A glutamate on one strand of the target, a DUF2218 domain-containing protein from Gammaproteobacteria, is where all three CDRs of this nanobody meet. Binder arginines pair with its charge, while a tyrosine and a leucine lie against it. The structures here are predicted, and every verdict on binding is computed from their interfaces rather than measured.

Target sequence: MSSQFQALYQSQATLHSEHVVKYLVTLCRHFARKVPATWDETQGQIEFPVGVTTLTVCEKNQTLTFVCQGDREQNVAAQRAVIDSHIDMFSRRESIALEWQATSLA

Starting nanobody: QVQLVESGGGVVQPGRSLRLSCAASGFTGRTYMMGWYRQAPGKQRELVASIYIRWGIINYADSVKGRFTISRDNSKNTMYLQMNSLKPEDTAVYYCAKTLLGKFTVLDYWGQGTQVTVSS

A model of the two together, with the target as the first chain:
Amino acid sequence: MSSQFQALYQSQATLHSEHVVKYLVTLCRHFARKVPATWDETQGQIEFPVGVTTLTVCEKNQTLTFVCQGDREQNVAAQRAVIDSHIDMFSRRESIALEWQATSLA
Amino acid sequence: QVQLVESGGGVVQPGRSLRLSCAASGFTGRTYMMGWYRQAPGKQRELVASIYIRWGIINYADSVKGRFTISRDNSKNTMYLQMNSLKPEDTAVYYCAKTLLGKFTVLDYWGQGTQVTVSS
């Protein structure tokens, strides 16, 4: 086992909604038109050129958690911005603003 | 089973060059990113250079642009970092890293590191 560090910076946000499964599927389906993405109703992964964003639904808590990972701070921030703009676009009937944790080296 | 092994570090005078190698073995699955990171004593680890395999995108830290070059030799499963015009500020332990993507997971691997010391 040769790892002593995590390779990627990361930033995490969680939103709360009864529609979290719809948001996961809608977001992943949207991005799959442009970049590699895989998903089911509880998990998703979007492979951006600047990093990877993973999505996780917890049905019990009605939460959707995003983890944006990248090789540097600015690449994590770029993913956050893309996610923020699309959540805003797809959740017009809900007032959703993601609260991102400070970027850390995972 | 999986291994990343760095080599090529050493002690050199400012202005000189070194070439680091990272040999990978035992990996299965799709490689997303390969890169070099460094950590100086008392400082946080920082990216030096990375390559995103699918898109062929290469990134460099501003502090090394124009001096360092990352490259790969796929036939030898080896990644290189050519470090030219070395400065005392480049002194650090250098680690190679590889990130693989599973279906819903991100898997990071690191080598043990190789010391580079630039001093007169």

That glutamate is the target's Glu47. Numbering runs sequentially along each chain, not by an antibody scheme.

The first round, Arg54Leu, replaces a CDR2 arginine that rests on target Pro36 and forms a salt bridge with Glu47. With this substitution, the binder is predicted to rank below the starting design. No reliable pose emerges, so the cause is an inference: leucine could cover a proline but cannot pair with a carboxylate.

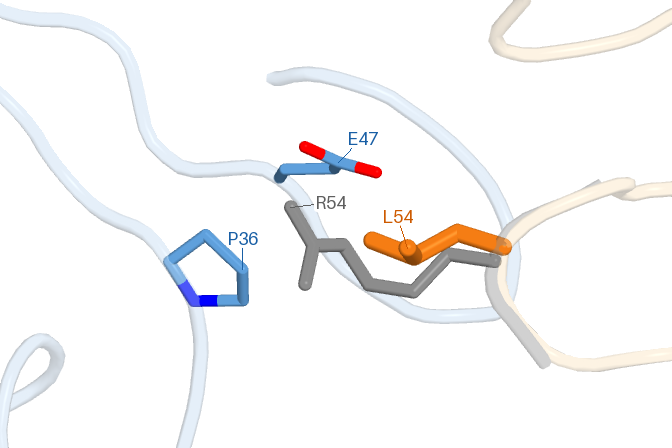
Arg54Leu laid onto the earlier pose, with the old side chain gray, the new one orange, and target Pro36 and Glu47 blue. The close-ups each come from a single predicted structure, whose polar contacts are dashed; only those that persist from model to model count as bonds in the text.

Phe104Trp enlarges a CDR3 ring that lies across target Thr38, Trp39, Asp40, Gln43 and Gly44. With it in place, the modelled binder appears to underperform the start. The indole loses Asp40, and although binder Tyr52 and Asn59 gain hydrogen bonds to target Asp71, the larger ring probably fits this patch less well.

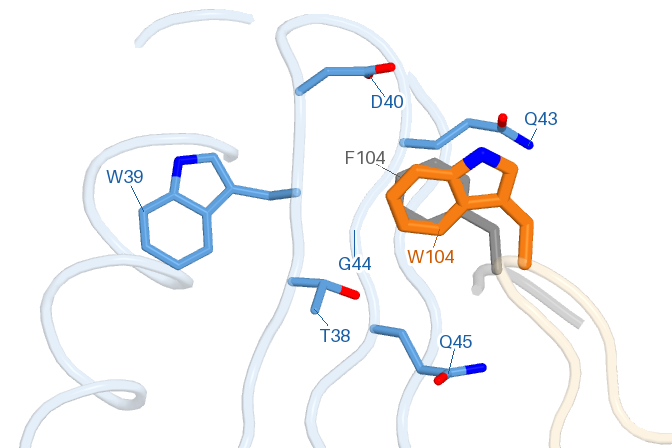
Phe104Trp beside target Thr38 to Asp40 and Gln43 to Gln45.

Phe104Ser puts a small polar side chain on the same patch. In the starting design, this seems inconsequential for predicted binding. Serine touches only target Gln43, hydrogen bonding to it, while binder Leu47 picks up target Arg72. These gains may offset the lost packing.

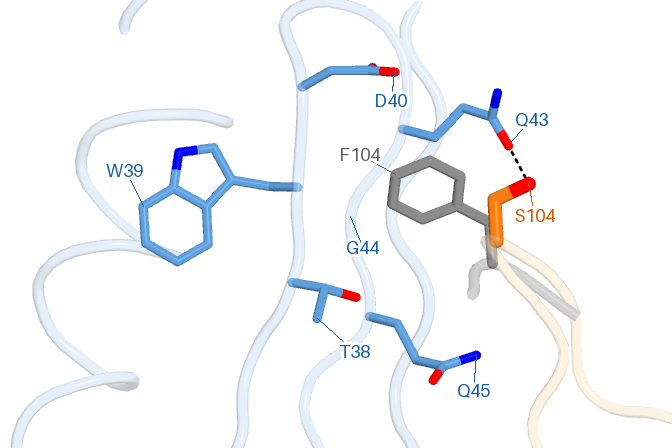
Phe104Ser with target Thr38 to Asp40 and Gln43 to Gln45.

Val106Trp alters a CDR3 valine that sits against target Val52. The variant is expected to rank below the start. It cannot be placed on the target with confidence, possibly because an indole needs more room than this position offers.

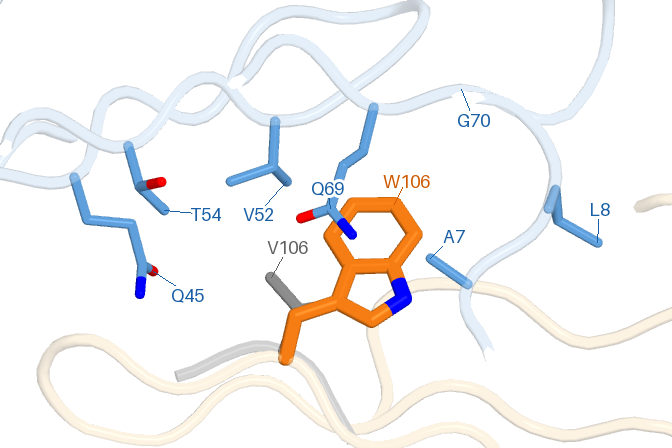
Val106Trp among target residues including Leu8, Val52, Thr54 and Gln69.

Phe104Ile returns to the ring covering the target's Thr38 and Gln43 patch. With isoleucine there, the binder is predicted to underperform the start by a wide margin, and its pose is uncertain. Since serine is tolerated in this background, ring loss alone is no explanation; the bulky beta-branched side chain may disturb the loop.

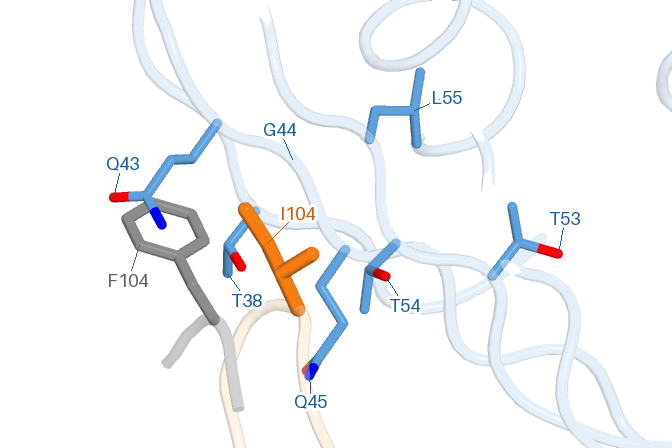
Phe104Ile laid onto the earlier pose, near target Thr38, Gln43, Gly44 and Gln45.

Lys103Thr changes the neighbouring CDR3 residue, whose backbone hydrogen bonds to target Thr38. The substitution seems to make little difference to computed binding. Threonine holds no lasting contact, which suggests that both the lysine and that bond are dispensable.

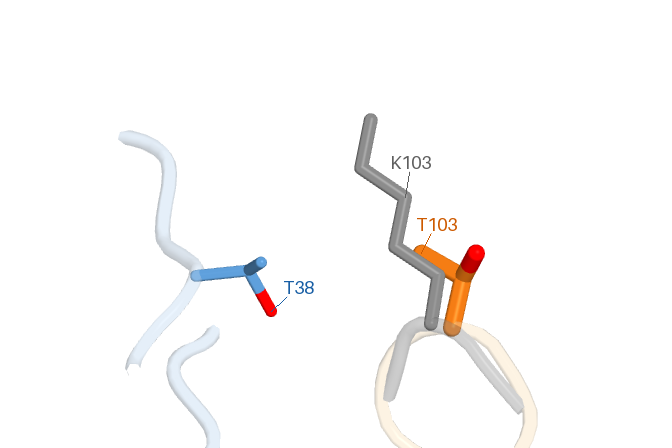
Lys103Thr next to target Thr38.

Arg54Thr puts a short polar residue in place of the arginine on target Pro36 and Glu47. The prediction ranks this binder far below the start and yields no dependable pose. With a hydrophobic and a polar replacement both falling short, arginine's reach and charge are probably what matter.

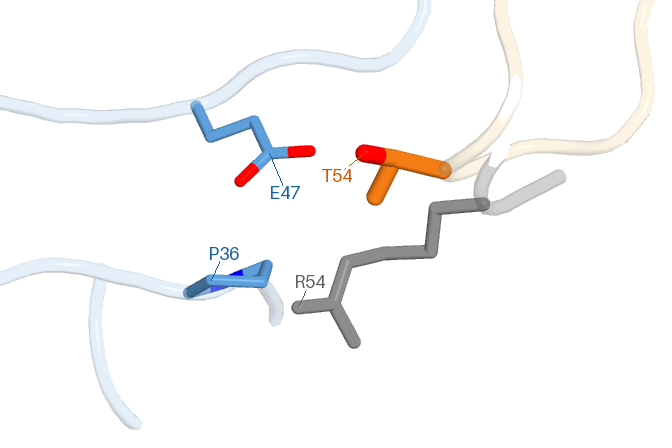
Arg54Thr laid onto the earlier pose, with target Pro36 and Glu47.

Arg30Asn concerns the other salt bridge to target Glu47, made from CDR1. With asparagine in place, the modelled binder appears to match the start. Asn30 has no steady partner and binder Tyr32 loses target Val52, but CDR2 gains contacts: Arg54 against Glu47, Ile57 against Pro49, and Tyr52 to the Asp71 backbone. Arg30 looks like the more expendable arginine, perhaps because CDR2 compensates.

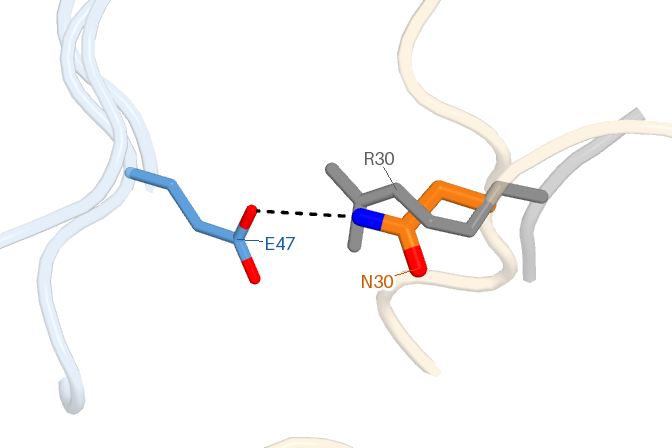
Arg30Asn beside target Glu47.

Tyr32Pro replaces a CDR1 tyrosine that lies on target Glu47, Gly51 and Val52 and hydrogen bonds to the backbone of Phe48 and Gly51. It seems neutral for predicted binding, so the start remains the best design so far. Proline still touches Glu47 and Val52. Binder Tyr52 gains contact with target Gly51 and bonds to the Val50 and Asp71 backbones, while binder Trp110 loses its bond to target Phe5 and its contact with Ala7. The changes may simply cancel.

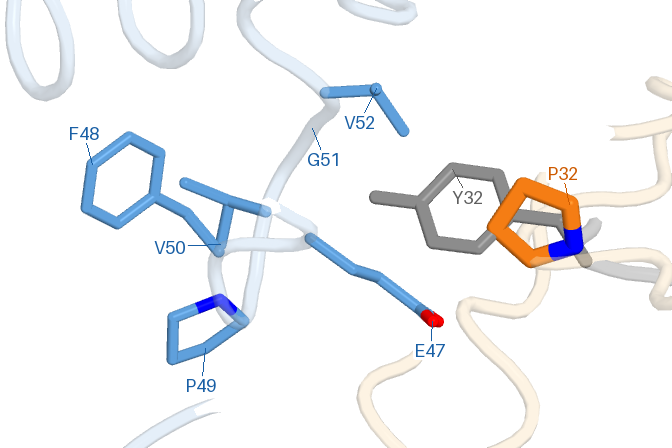
Tyr32Pro against target Glu47 through Val52.

Tyr32Phe keeps that ring and removes only the hydroxyl that bonds to the target backbone. With this substitution, the binder is predicted to rank far above the start, and it becomes the best design so far. Phe32 still covers target Glu47, Gly51 and Val52, binder Arg54 now leans on Glu47, and binder Tyr52 bonds to the Val50 and Asp71 backbones. Those extra contacts also turn up in neutral variants, so they hardly explain the gain alone. More likely, burying the hydroxyl costs more than its bonds repay, and phenylalanine sheds that cost while keeping the ring packing that proline gives up.

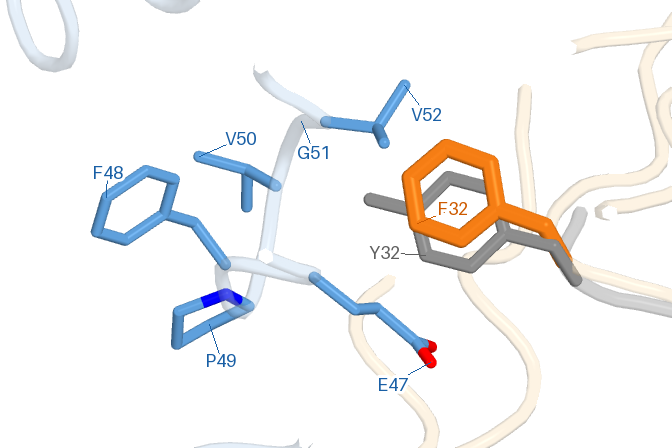
Tyr32Phe against target Glu47 through Val52.

With Phe32 carried forward, Phe104Ser again takes the ring off the target's Thr38 and Gln43 patch. This time it seems strongly unfavorable to predicted binding, and no trustworthy pose results. The contacts do not explain the difference, but tolerance in one background evidently need not transfer to another.

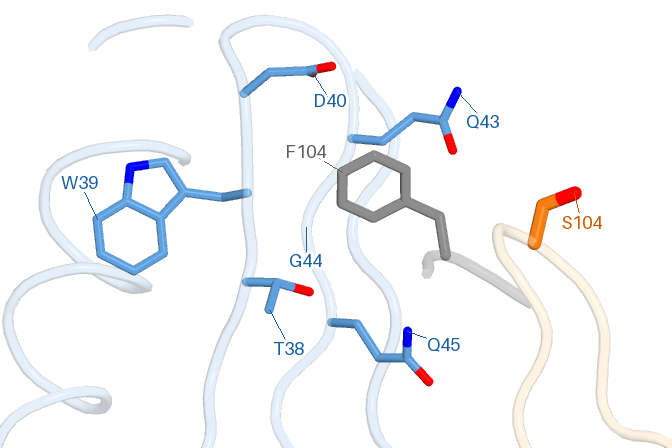
Phe104Ser beside target Thr38 to Asp40 and Gln43 to Gln45.

Phe104Leu offers that patch an aliphatic side chain. With it in place, the modelled binder appears to underperform the best design so far. Leucine reaches target Gln43 and Gly44 but not Thr38, Trp39 or Asp40, so a flat phenyl ring probably spans this surface better.

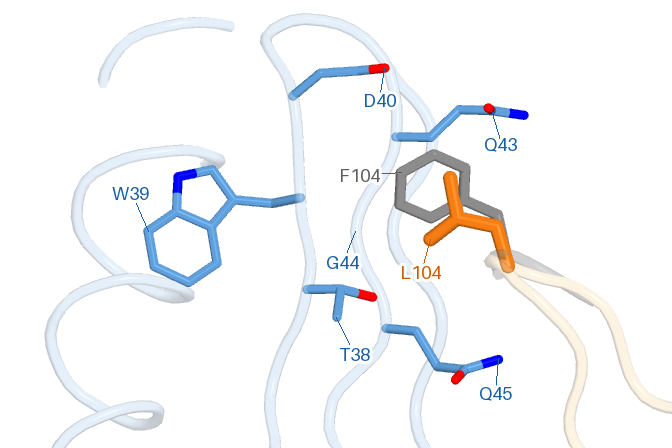
Phe104Leu with target Thr38 to Asp40 and Gln43 to Gln45.

Ile57Met changes a CDR2 residue that now rests on target Pro49 and Val50. The variant is expected to rank alongside the best design so far. Methionine keeps the same partners, and this nonpolar loop seems to accept either shape.

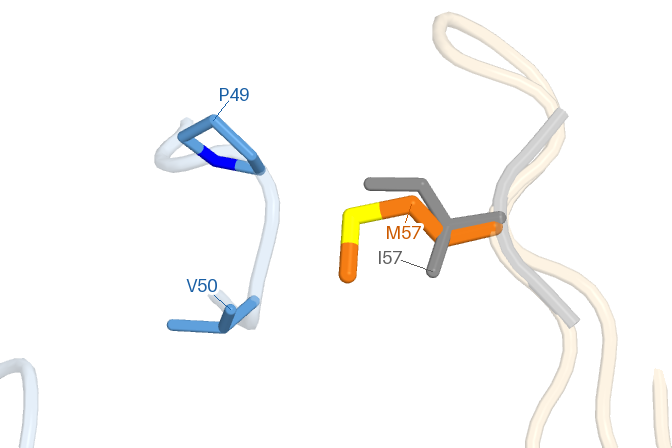
Ile57Met at target Pro49 and Val50.

Gly102Val adds a side chain to a CDR3 glycine that only grazes target Gln45. It seems inconsequential for computed binding. Valine finds no stable partner, and the backbone bonds from binder Lys103 to target Thr38 and from binder Thr105 to target Gln45 disappear, implying that they contribute little on balance.

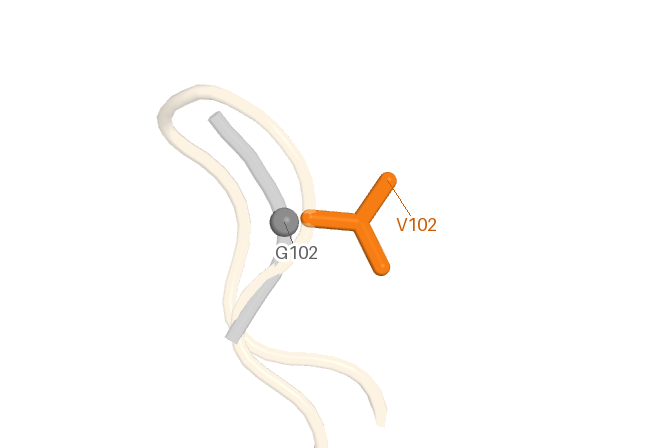
Gly102Val, with no target residue close enough to be drawn.

Asn59Ser shortens a CDR2 residue that hydrogen bonds to target Asp71 and lies against Arg72. With serine in place, the binder is predicted to match the best design so far. Ser59 hydrogen bonds to both residues, apparently an even trade at a polar spot.

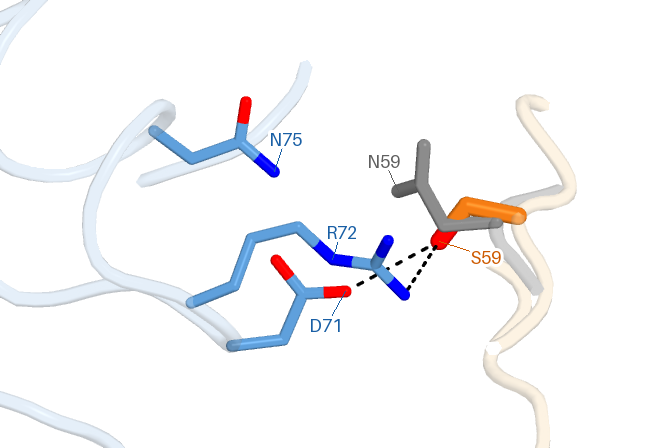
Asn59Ser near target Asp71, Arg72 and Asn75.

Ser50Lys exchanges another CDR2 hydrogen-bond partner of target Asp71 for a long, positive side chain. The prediction puts this binder far below the best design so far, with no well-defined pose. Lysine could in principle pair with aspartate, but it probably cannot fit where serine already reaches, and nearby target Arg72 may repel it.

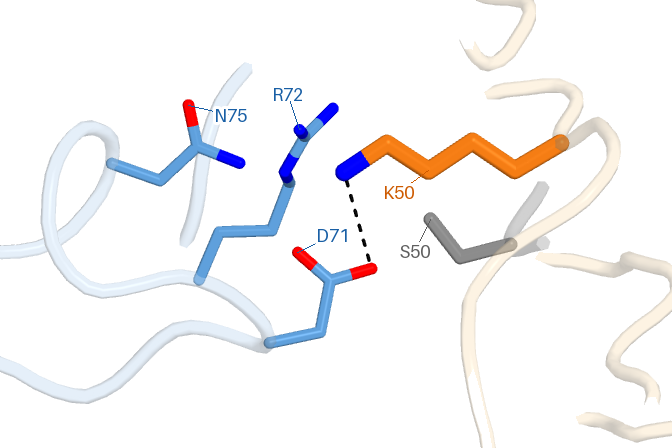
Ser50Lys near target Asp71, Arg72 and Asn75.

Thr105Val swaps hydroxyl for methyl on the CDR3 residue whose backbone bonds to target Gln45. It seems to leave predicted binding about where it is. Valine merely brushes Gln45, the backbone of binder Gly102 takes over the bond, and binder Lys103 lets go of target Thr38. This loop appears able to rearrange its backbone bonds cheaply.

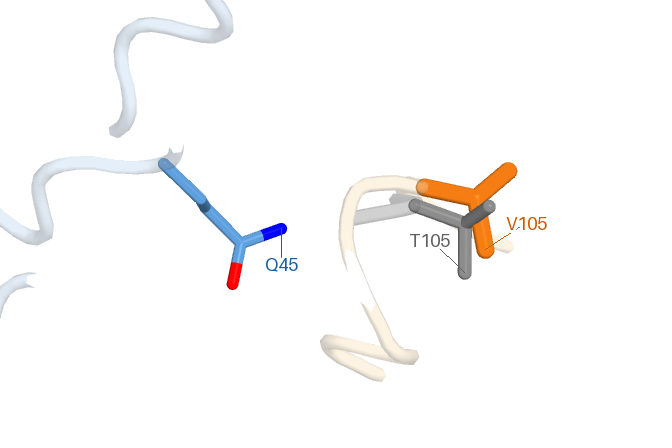
Thr105Val beside target Gln45.

Thr99Val makes the same chemical change at the base of CDR3, where threonine scarcely reaches target Ala7 and Leu8. With valine in place, the modelled binder appears to outbind the best design so far, and the substitution is kept. Val99 settles against Leu8, and a wholly nonpolar side chain of similar size is plausibly the better neighbour for a leucine.

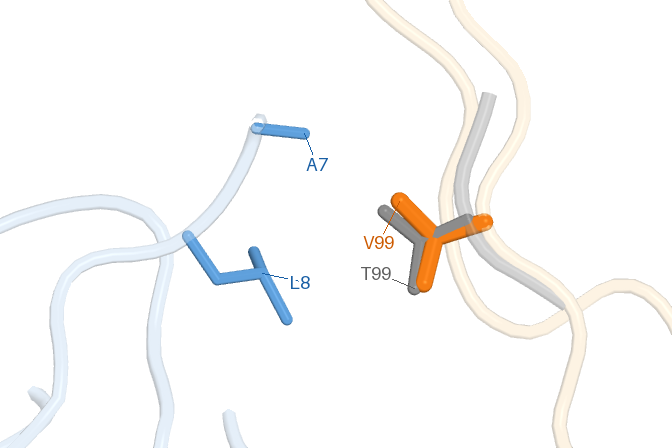
Thr99Val with target Ala7 and Leu8.

Asp108Asn, made with Phe32 and Val99 present, neutralizes a CDR3 aspartate that touches target Ala7 and hydrogen bonds to its backbone. It seems neutral for predicted binding and is not carried forward. Asparagine bonds to target Gln6 instead, so the charge itself is probably unnecessary.

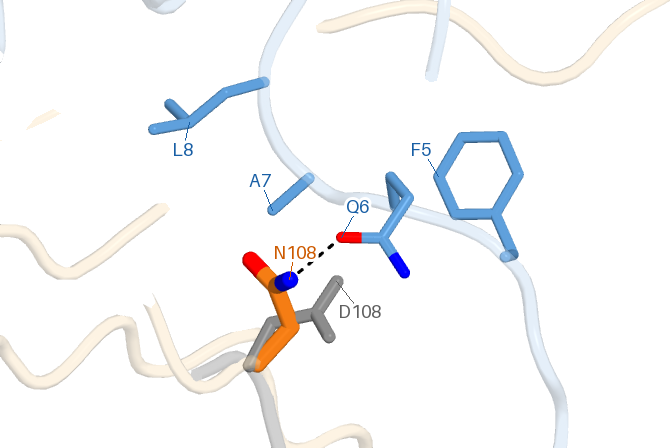
Asp108Asn beside target Phe5 through Leu8.

The best design overall is Tyr32Phe + Thr99Val, which has a confidently modelled interface and is predicted to bind far better than the start.

Final sequence: QVQLVESGGGVVQPGRSLRLSCAASGFTGRTFMMGWYRQAPGKQRELVASIYIRWGIINYADSVKGRFTISRDNSKNTMYLQMNSLKPEDTAVYYCAKVLLGKFTVLDYWGQGTQVTVSS

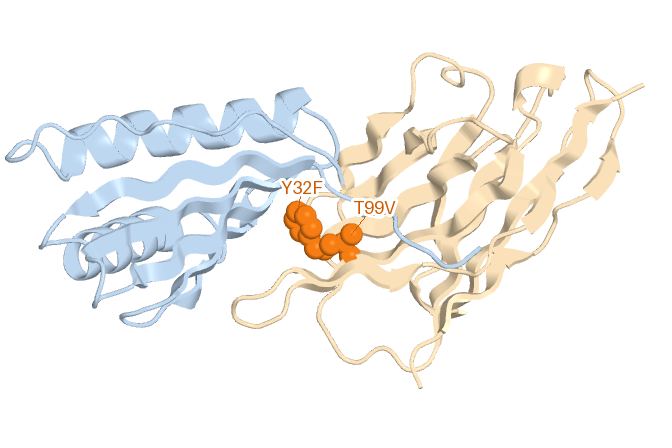
The whole final complex, target pale blue and binder pale orange, with the Tyr32Phe + Thr99Val side chains as orange spheres.

The predictions favor a binder that surrounds target Glu47 with both charge and nonpolar surface: arginine at binder position 54 for the salt bridge, and phenylalanine rather than tyrosine at 32. In CDR3 they favor valine at 99 against target Leu8, and phenylalanine at 104 across the Thr38 and Gln43 patch, where no replacement tried does better. Facing target Asp71, they prefer the small hydrogen-bonding serine at 50 to lysine. Binder Tyr52, Trp55 and Leu101, and framework Tyr37, Arg45 and Trp110, also line the modelled interface, though no round tests them.

Binder positions 30, 57, 59, 102, 103, 105 and 108 each tolerate the one substitution tried, often despite a lost polar contact. What the predictions advise against is giving up Arg54, crowding positions 50 or 106 with a large side chain, and trading the phenyl ring at 104 for a bigger ring, a branched aliphatic or, once Phe32 is present, a serine.